# Swapping side chains on a minibinder for ComR

The surface this binder covered on ComR, an HTH-type transcriptional repressor from Actinomycetes, was formed by two helical stretches of the chain. A tryptophan and small alanines offered a nonpolar patch, with arginines and acidic side chains around it.

Target sequence: MARPRKFDETQAVEAAMRAFWAHGYEATSTEELCAATGIGRSSIYNTFKSKHDLFQKALRHYMDAANARTAELFESGLPVQEKVATLFARIVAEEAEDGIGCLVVNTGVELAPRDPEVAEILRRDYRWRLETLRAAFDKGRRDGDIAAERDPVELAHFVIATVSGMRVAARSGAGRPALEAIAAGALHAL

Starting minibinder, 66 residues: RRLSQAEFRLVLYRALDELPESDDPDEIADAFRRFGEYFGIDPELVADGLERFRRNPEETIRRFRQ

Structure prediction before any mutation:
């Protein structure tokens, strides 16, 4: 006979992730987490130990999905400017749908200044994204798509900052035309 | 096709992040295999990545944790 309270940990983490993404860390109560996951309070804390531990798993789950999509895009044979254009177009489309921003950017603003464990997770994620973009710009420079004097590290930081700025702008009410204008200006600067 | 550098770093960073206290190459290789599957990477490509890791596992762990 199956256990009466069996649950899928991955599915629970995904549900918690959506709640934290929509409402933020502090504003998401244990009661809301129970409702979102369909799991009782004691089962959540027996499995995840705390709201903070569950949040870290949710943050990593979000990063895993986003970074897998980025890795796939940057695996492609597209010129680097087209890879960046595709990345920006995805962000514009996502923010046009709901405008709740990026869990990574939102967490950086809410928690990173006061939470060393979360800050370290964000730092590792930034390092991965930075190296992915740096390598693409370095190859673009070798291929002649990027001028020889351009610094791939500077370009990588610039793209990351632009993405973060687009997410913040969207959350502050910027619509598709504004986001597209930001993307166009950034692409021109490459 | 081979496991890309971006894919290798993705899986390895995630494996190391899962085991922040471990320096055991076998534990990290097992996590690498699990996260390769989790990300939907072809097992032959995961094996390619494991081979790269195993060439110098202690140095790789140190480098990726700094």
């Amino acid at each position: 006979m199956a256990r009466p309270r069996k649950f899928d940990e991955t599915q629970a983490v995904e549900a918690a992730m959506r709640a934290f993404w929509a409402h933020g860390y502090e504003a998401t109560s244990t009661e809301e987490l129970c409702a979102a996951t369909g799991i009782g309070r004691s089962s959540i804390y027996n499995t995840f130990k705390s709201k903070h531990d569950l949040f870290q798993k949710a943050l990593r789950h979000y990063m895993d999905a986003a970074n897998a999509r980025t890795a796939e895009l940057f695996e492609s044979g597209l010129p680097v400017q087209e890879k960046v254009a595709t990345l920006f177009a995805r962000i514009v489309a996502e923010e046009a749908e709901d405008g709740i921003g990026c869990l990574v950017v939102n967490t950086g603003v809410e928690l990173a200044p006061r939470d060393p464990e979360v800050a370290e997770i964000l730092r590792r994620d930034y390092r991965w994204r930075l190296e992915t973009l740096r390598a693409a710009f370095d190859k673009g420079r070798r291929d002649g798509d990027i001028a020889a004097e351009r610094d791939p590290v500077e370009l990588a930081h610039f793209v990351i900052a632009t993405v973060s700025g687009m997410r913040v702008a969207a959350r502050s009410g910027a619509g598709r035309p504004a986001l597209e204008a930001i993307a166009a200006g950034a692409l021109h600067a490459l | 096709r081979r496991l890309s550098q971006a894919e290798f770093r993705l899986v390895l960073y995630r494996a190391l992040d899962e085991l922040p206290e471990s320096d055991d190459p076998d534990e990290i290789a097992d996590a690498f295999r699990r996260f390769g599957e989790y990300f939907g990477i072809d097992p032959e490509l995961v094996a390619d990545g494991l081979e790269r890791f195993r060439r110098n596992p202690e140095e790789t762990i140190r480098r990726f944790r700094q």

All structures and binding effects here were predicted rather than measured, and they may be mistaken.

At the start, the binder's first helix laid R9, L10 and Y13 against the target's W128, while its R14 and D17 formed salt bridges. The second helix touched the target's D64 and A68, and the binder's C-terminal end met the target's R127. Each candidate was made from the best design so far and compared with it.

## R14K and F39Y

Carrying R14K and F39Y, the binder was predicted to attach less firmly. R14, in the first helix, had formed a salt bridge with the target's D64, and F39, in the second, had rested on the target's D64 and A68. The candidate could not be placed reliably. Lysine's shorter reach or tyrosine's added hydroxyl may have disturbed this shared site.

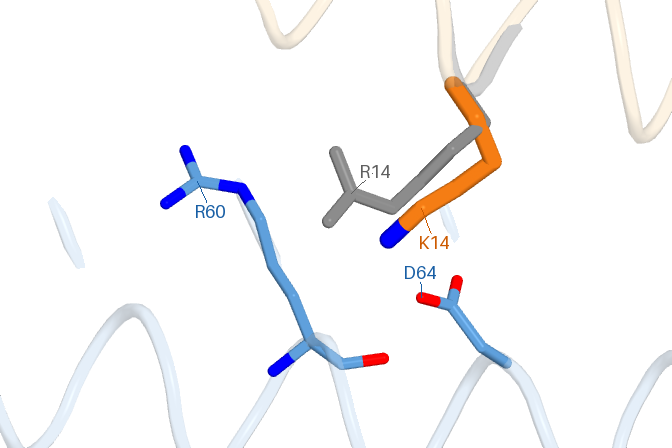
R14K overlaid on the earlier pose, with the old side chain gray, the new one orange, and the target's R60 and D64 blue. Here and below, any dashes link polar atoms that lie close in one sampled model; only those that persist from model to model count as bonds in the text.

## L10M and Y38R

With L10M and Y38R, engagement with the target likely faded. L10 had nestled against the target's N67, A68 and W128, while Y38, in the second helix, had hydrogen-bonded to the target's D64. No dependable complex emerged. Both replacements are more flexible and may have fitted less snugly, though their effects could not be separated.

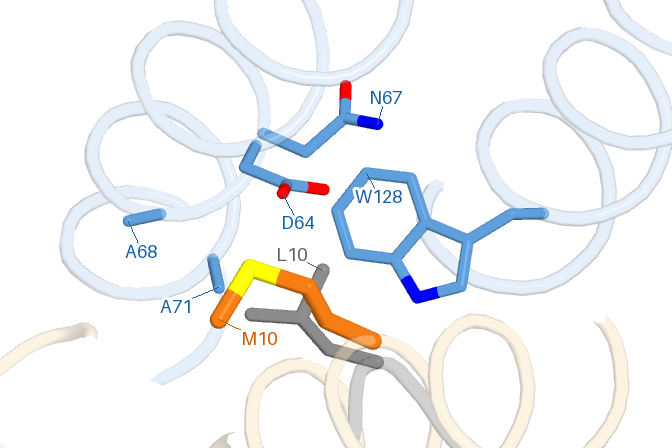
L10M among the target's N67, A68 and W128.

## R63E

Given R63E, binding was expected to diminish. R63, in the binder's fourth helix, had made a backbone hydrogen bond to the target's R127, and the new arrangement was uncertain. Glutamate keeps the same backbone, so that contact did not explain the loss.

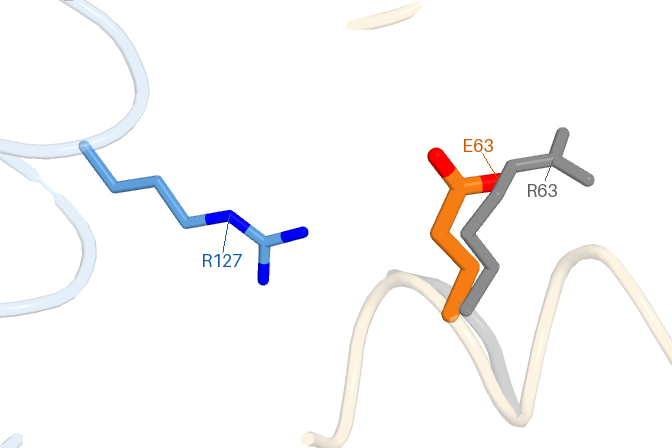
R63E overlaid on the earlier pose, beside the target's R127.

## R14H

With R14H, the modelled binder held on less firmly. The arginine had lain against the target's R60, despite their like charges, and paired with the target's D64. Histidine's contacts were unresolved, but a shorter and mostly neutral side chain would probably give up that salt bridge.

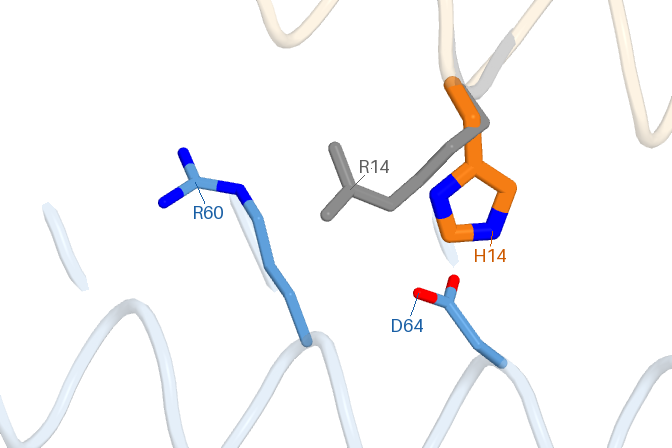
R14H set on the earlier pose, near the target's R60 and D64.

## Y13W

The Y13W candidate's engagement likely remained steady. Tyrosine had leaned on the target's W128, and tryptophan kept that contact while also reaching the target's R127. Either aromatic ring seemed to suit the spot, but the extra surface brought no clear benefit, and Y13 stayed.

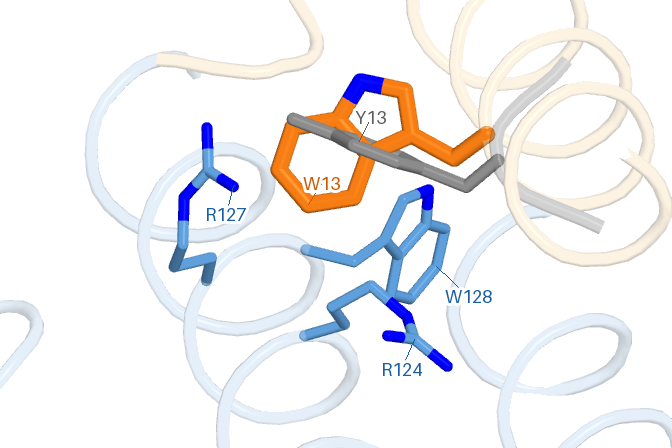
Y13W beside the target's R124, R127 and W128.

## R9V and Y38N

Given R9V and Y38N, the prediction was for weaker binding. R9 had stretched along the target's W128 and E131, and Y38 had both touched and hydrogen-bonded to the target's D64. The candidate's position was unclear. Both swaps shortened a side chain, so either could have left a gap.

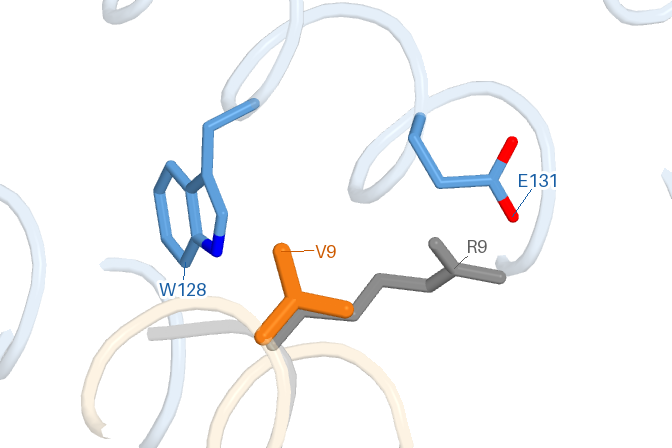
R9V next to the target's W128 and E131.

## Q66E

Carrying Q66E, the binder was expected to attach about as firmly as before. Its terminal glutamine had made a backbone hydrogen bond to the target's R127, whereas glutamate made no lasting contact. That bond apparently mattered little, and the starting sequence remained the best design so far.

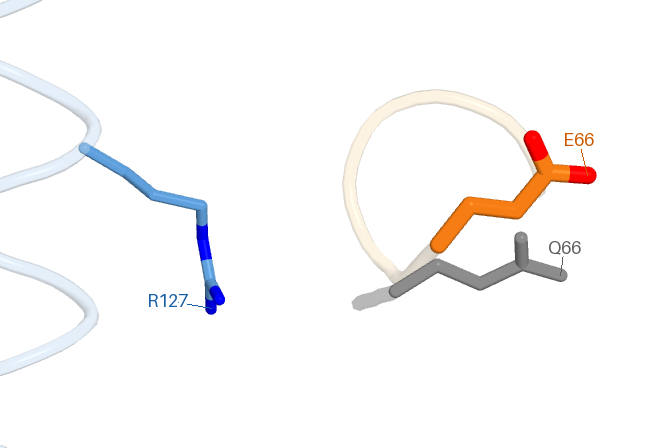
Q66E near the target's R127.

## A6I and D17E

With A6I and D17E, both in the first helix, engagement likely intensified. Alanine had touched only the target's A71, and isoleucine reached its F74 too. Glutamate kept aspartate's salt bridges to the target's R60 and R124, but rested against R124 instead of R60. The binder's Y13 also gained contact with the target's R124 and a hydrogen bond to the backbone of its D125.

Fuller nonpolar packing, a longer acidic side chain or both may have helped. The two swaps were carried forward together.

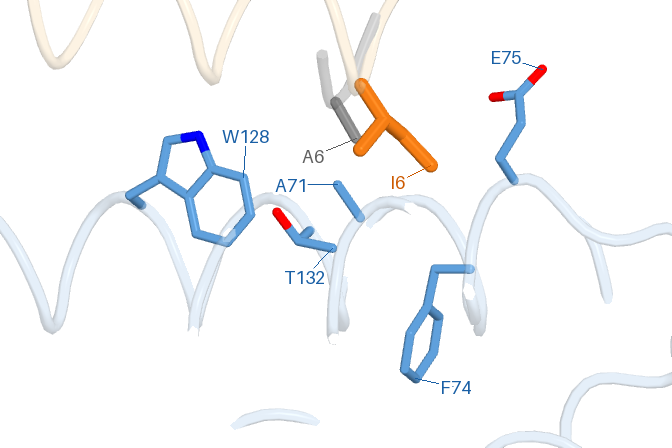
A6I among the target's A71, F74, E75, W128 and T132.

## L10K

Given L10K, predicted binding fell sharply. Leucine had occupied the patch by the target's N67 and W128, and the lysine version found no convincing fit. Burying a charge without a partner is costly, which plausibly made lysine a poor match here.

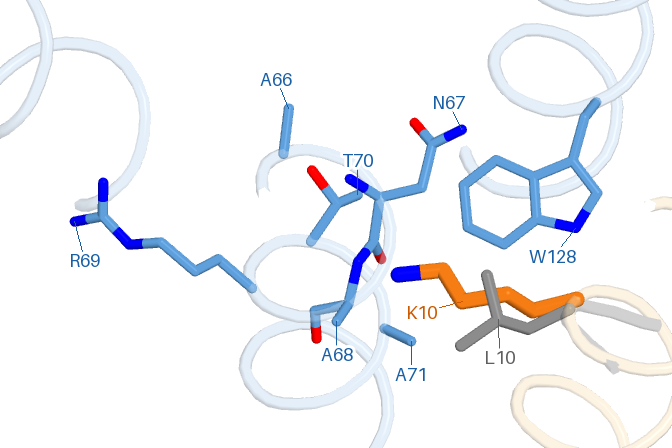
L10K overlaid on the earlier pose, with the target's N67, A68, A71 and W128.

## R9Y

Bearing R9Y, the binder was computed to attach far less firmly. Arginine had lain along the target's W128 and E131, hydrogen-bonding to that tryptophan's backbone and to the target's T132. No trustworthy arrangement was found with tyrosine. A rigid, neutral ring probably could not reproduce arginine's combination of a flexible stem and a tip rich in hydrogen-bond donors.

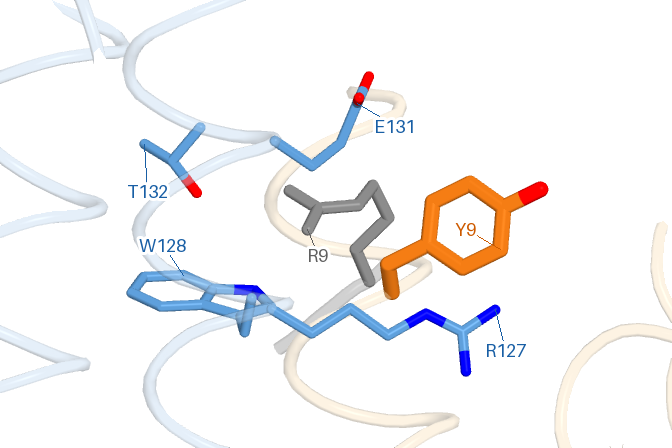
R9Y beside the target's R127, W128, E131 and T132.

## Q5D

The Q5D candidate's engagement likely grew stronger, and the swap was kept. Neither glutamine nor aspartate touched the target consistently, so direct contacts did not explain the gain. Nearby, the binder's I6 newly met the target's W128, and the binder's E7 met the target's E75. Aspartate often stabilizes the beginning of a helix, and it may have settled the first helix in this way.

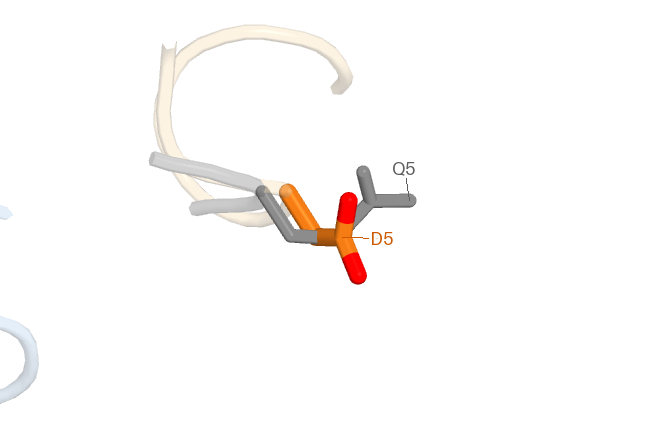
Q5D, with no target residue close enough to be drawn.

## I6S and I61R

Given I6S and I61R, binding was expected to weaken. Isoleucine at position 6 had touched the target's A71, F74 and W128. Serine kept only A71 and added a hydrogen bond to the target's E75, which lost its contact with the binder's E7. Position 61, in the fourth helix, had no stable contact before or after. Lost nonpolar packing was a plausible cause, although I61R could have affected the binder's fold.

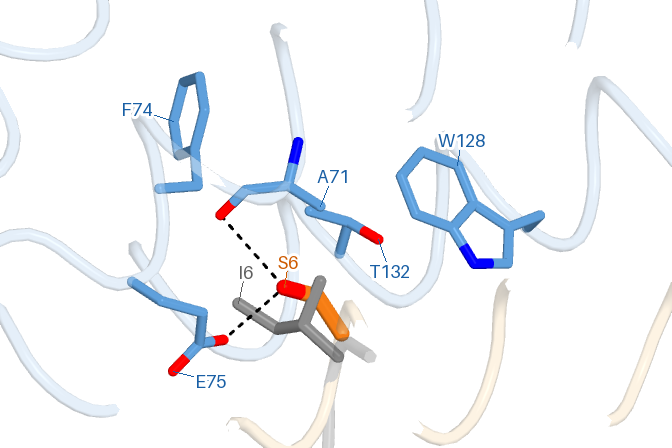
I6S near the target's A71, F74, E75 and W128.

## Y13F and E17H

Carrying Y13F and E17H, the binder was predicted to hold much less firmly. In the best design so far, Y13 had rested on the target's W128, and E17 had paired with the target's R60. The candidate's placement was uncertain. Phenylalanine removed a hydroxyl and histidine removed a negative charge, so a broken salt bridge was a reasonable suspect, though neither swap was tested alone.

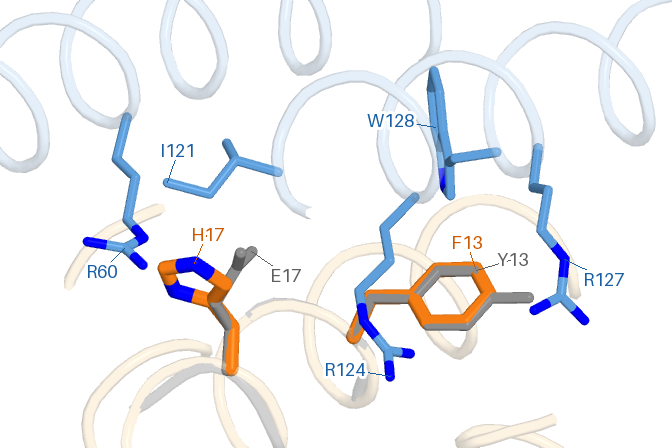
E17H and Y13F on the earlier pose, with the target's R60, R124, R127 and W128.

## F39N

The F39N candidate's engagement likely faded severely. Phenylalanine had pressed against the target's D64, and asparagine's contacts could not be established. That modest contact hardly accounted for so large a loss. The ring may also have braced the binder's helices, a job poorly suited to a small polar side chain.

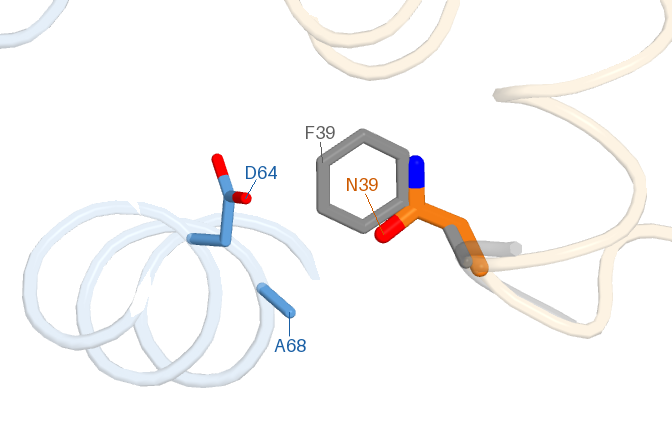
F39N overlaid on the earlier pose, beside the target's D64 and A68.

## R9N and E17R

Given R9N and E17R, computed binding was greatly diminished. R9 had engaged the target's W128, E131 and T132, and E17 had bridged to the target's R60. With no reliable complex to inspect, two explanations seemed possible: asparagine was too short to replace R9, or the new arginine was repelled by the target's arginines.

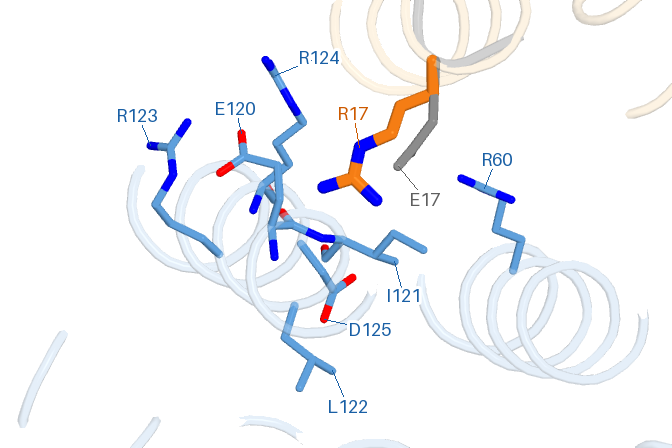
E17R set on the earlier pose, near the target's R60, R123 and R124.

## E7R

With E7R, the binder was predicted to attach far more firmly. Glutamate, early in the first helix, had put a negative charge against the target's negative E75. Arginine formed a salt bridge with that residue and also lay against the target's A71. Turning repulsion into attraction probably drove the gain.

The binder's I6 also gained a backbone hydrogen bond to the target's W128, and Y13 a hydrogen bond to the target's R127, although D5 now sat near the target's like-charged E131. The swap was carried forward.

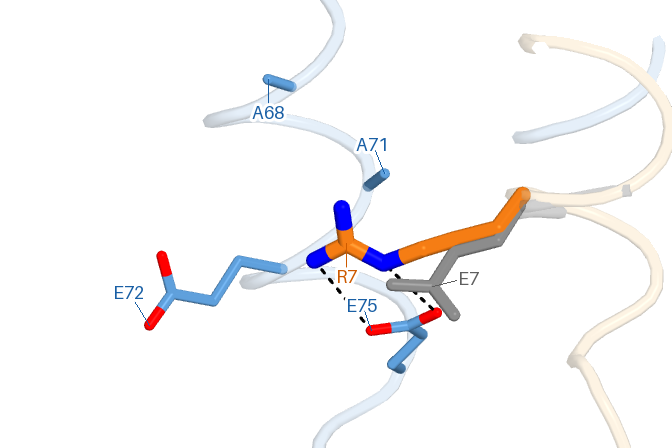
E7R beside the target's A68, A71, E72 and E75.

## R14Y

The R14Y candidate's engagement likely dropped steeply. Arginine had touched the target's R60 and D64, forming a salt bridge with the latter, and the tyrosine version could not be positioned with confidence. Together with the histidine and lysine candidates, this suggested a need for arginine's charge and reach, though lysine had been tried only alongside another swap.

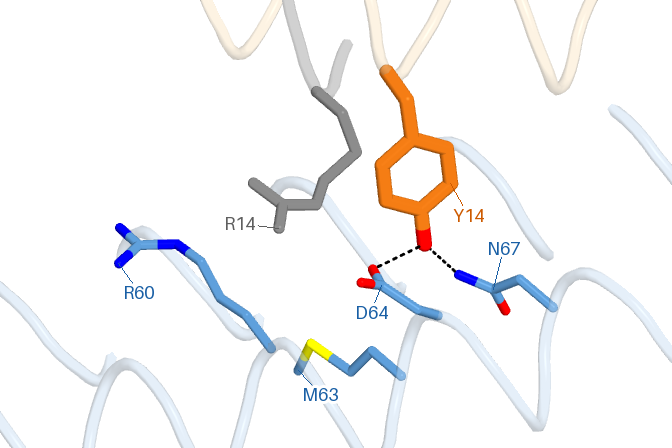
R14Y among the target's R60, M63, D64 and N67.

## Q5D, A6I, E7R and D17E together

The best design overall carried these four swaps, all in the first helix. Its interface was modelled with confidence, and its predicted binding was far better than that of the start.

Final sequence: RRLSDIRFRLVLYRALEELPESDDPDEIADAFRRFGEYFGIDPELVADGLERFRRNPEETIRRFRQ

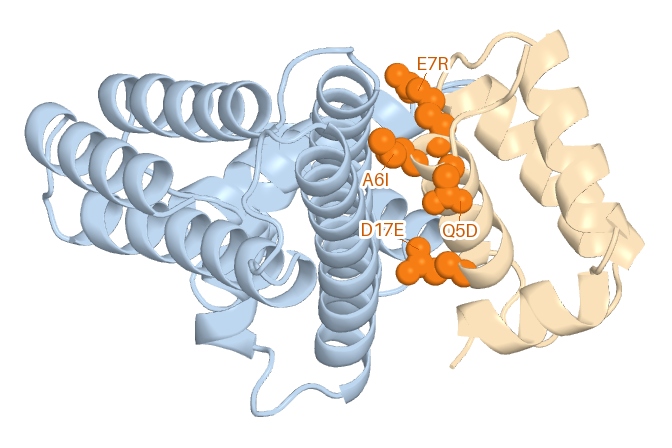
The whole final complex, with the target pale blue, the binder pale orange, and the side chains that differ from the start as orange spheres.

## What ComR wanted from a binder

The predictions favored a first helix with nonpolar side chains around the target's W128: isoleucine at binder position 6, leucine at 10 and an aromatic ring at 13, where tyrosine and tryptophan did about equally well. Lysine at 10 was strongly disfavored.

Around that patch, they favored complementary charges. The binder's R7 faced the target's E75, its R14 faced the target's D64, and an acid at 17 met the target's R60 and R124. Arginine at binder position 9 supplied both packing and hydrogen bonds, while aspartate at 5 seemed to help indirectly. In the second helix, Y38 and F39 covered the target's D64.

The predictions argued against an acid at binder position 7 or 63, a ring in place of arginine at 9 or 14, and a small polar residue at 39. More tentatively, because the evidence came from paired swaps, they also argued against shrinking position 6, replacing Y38 or giving up the negative charge at 17.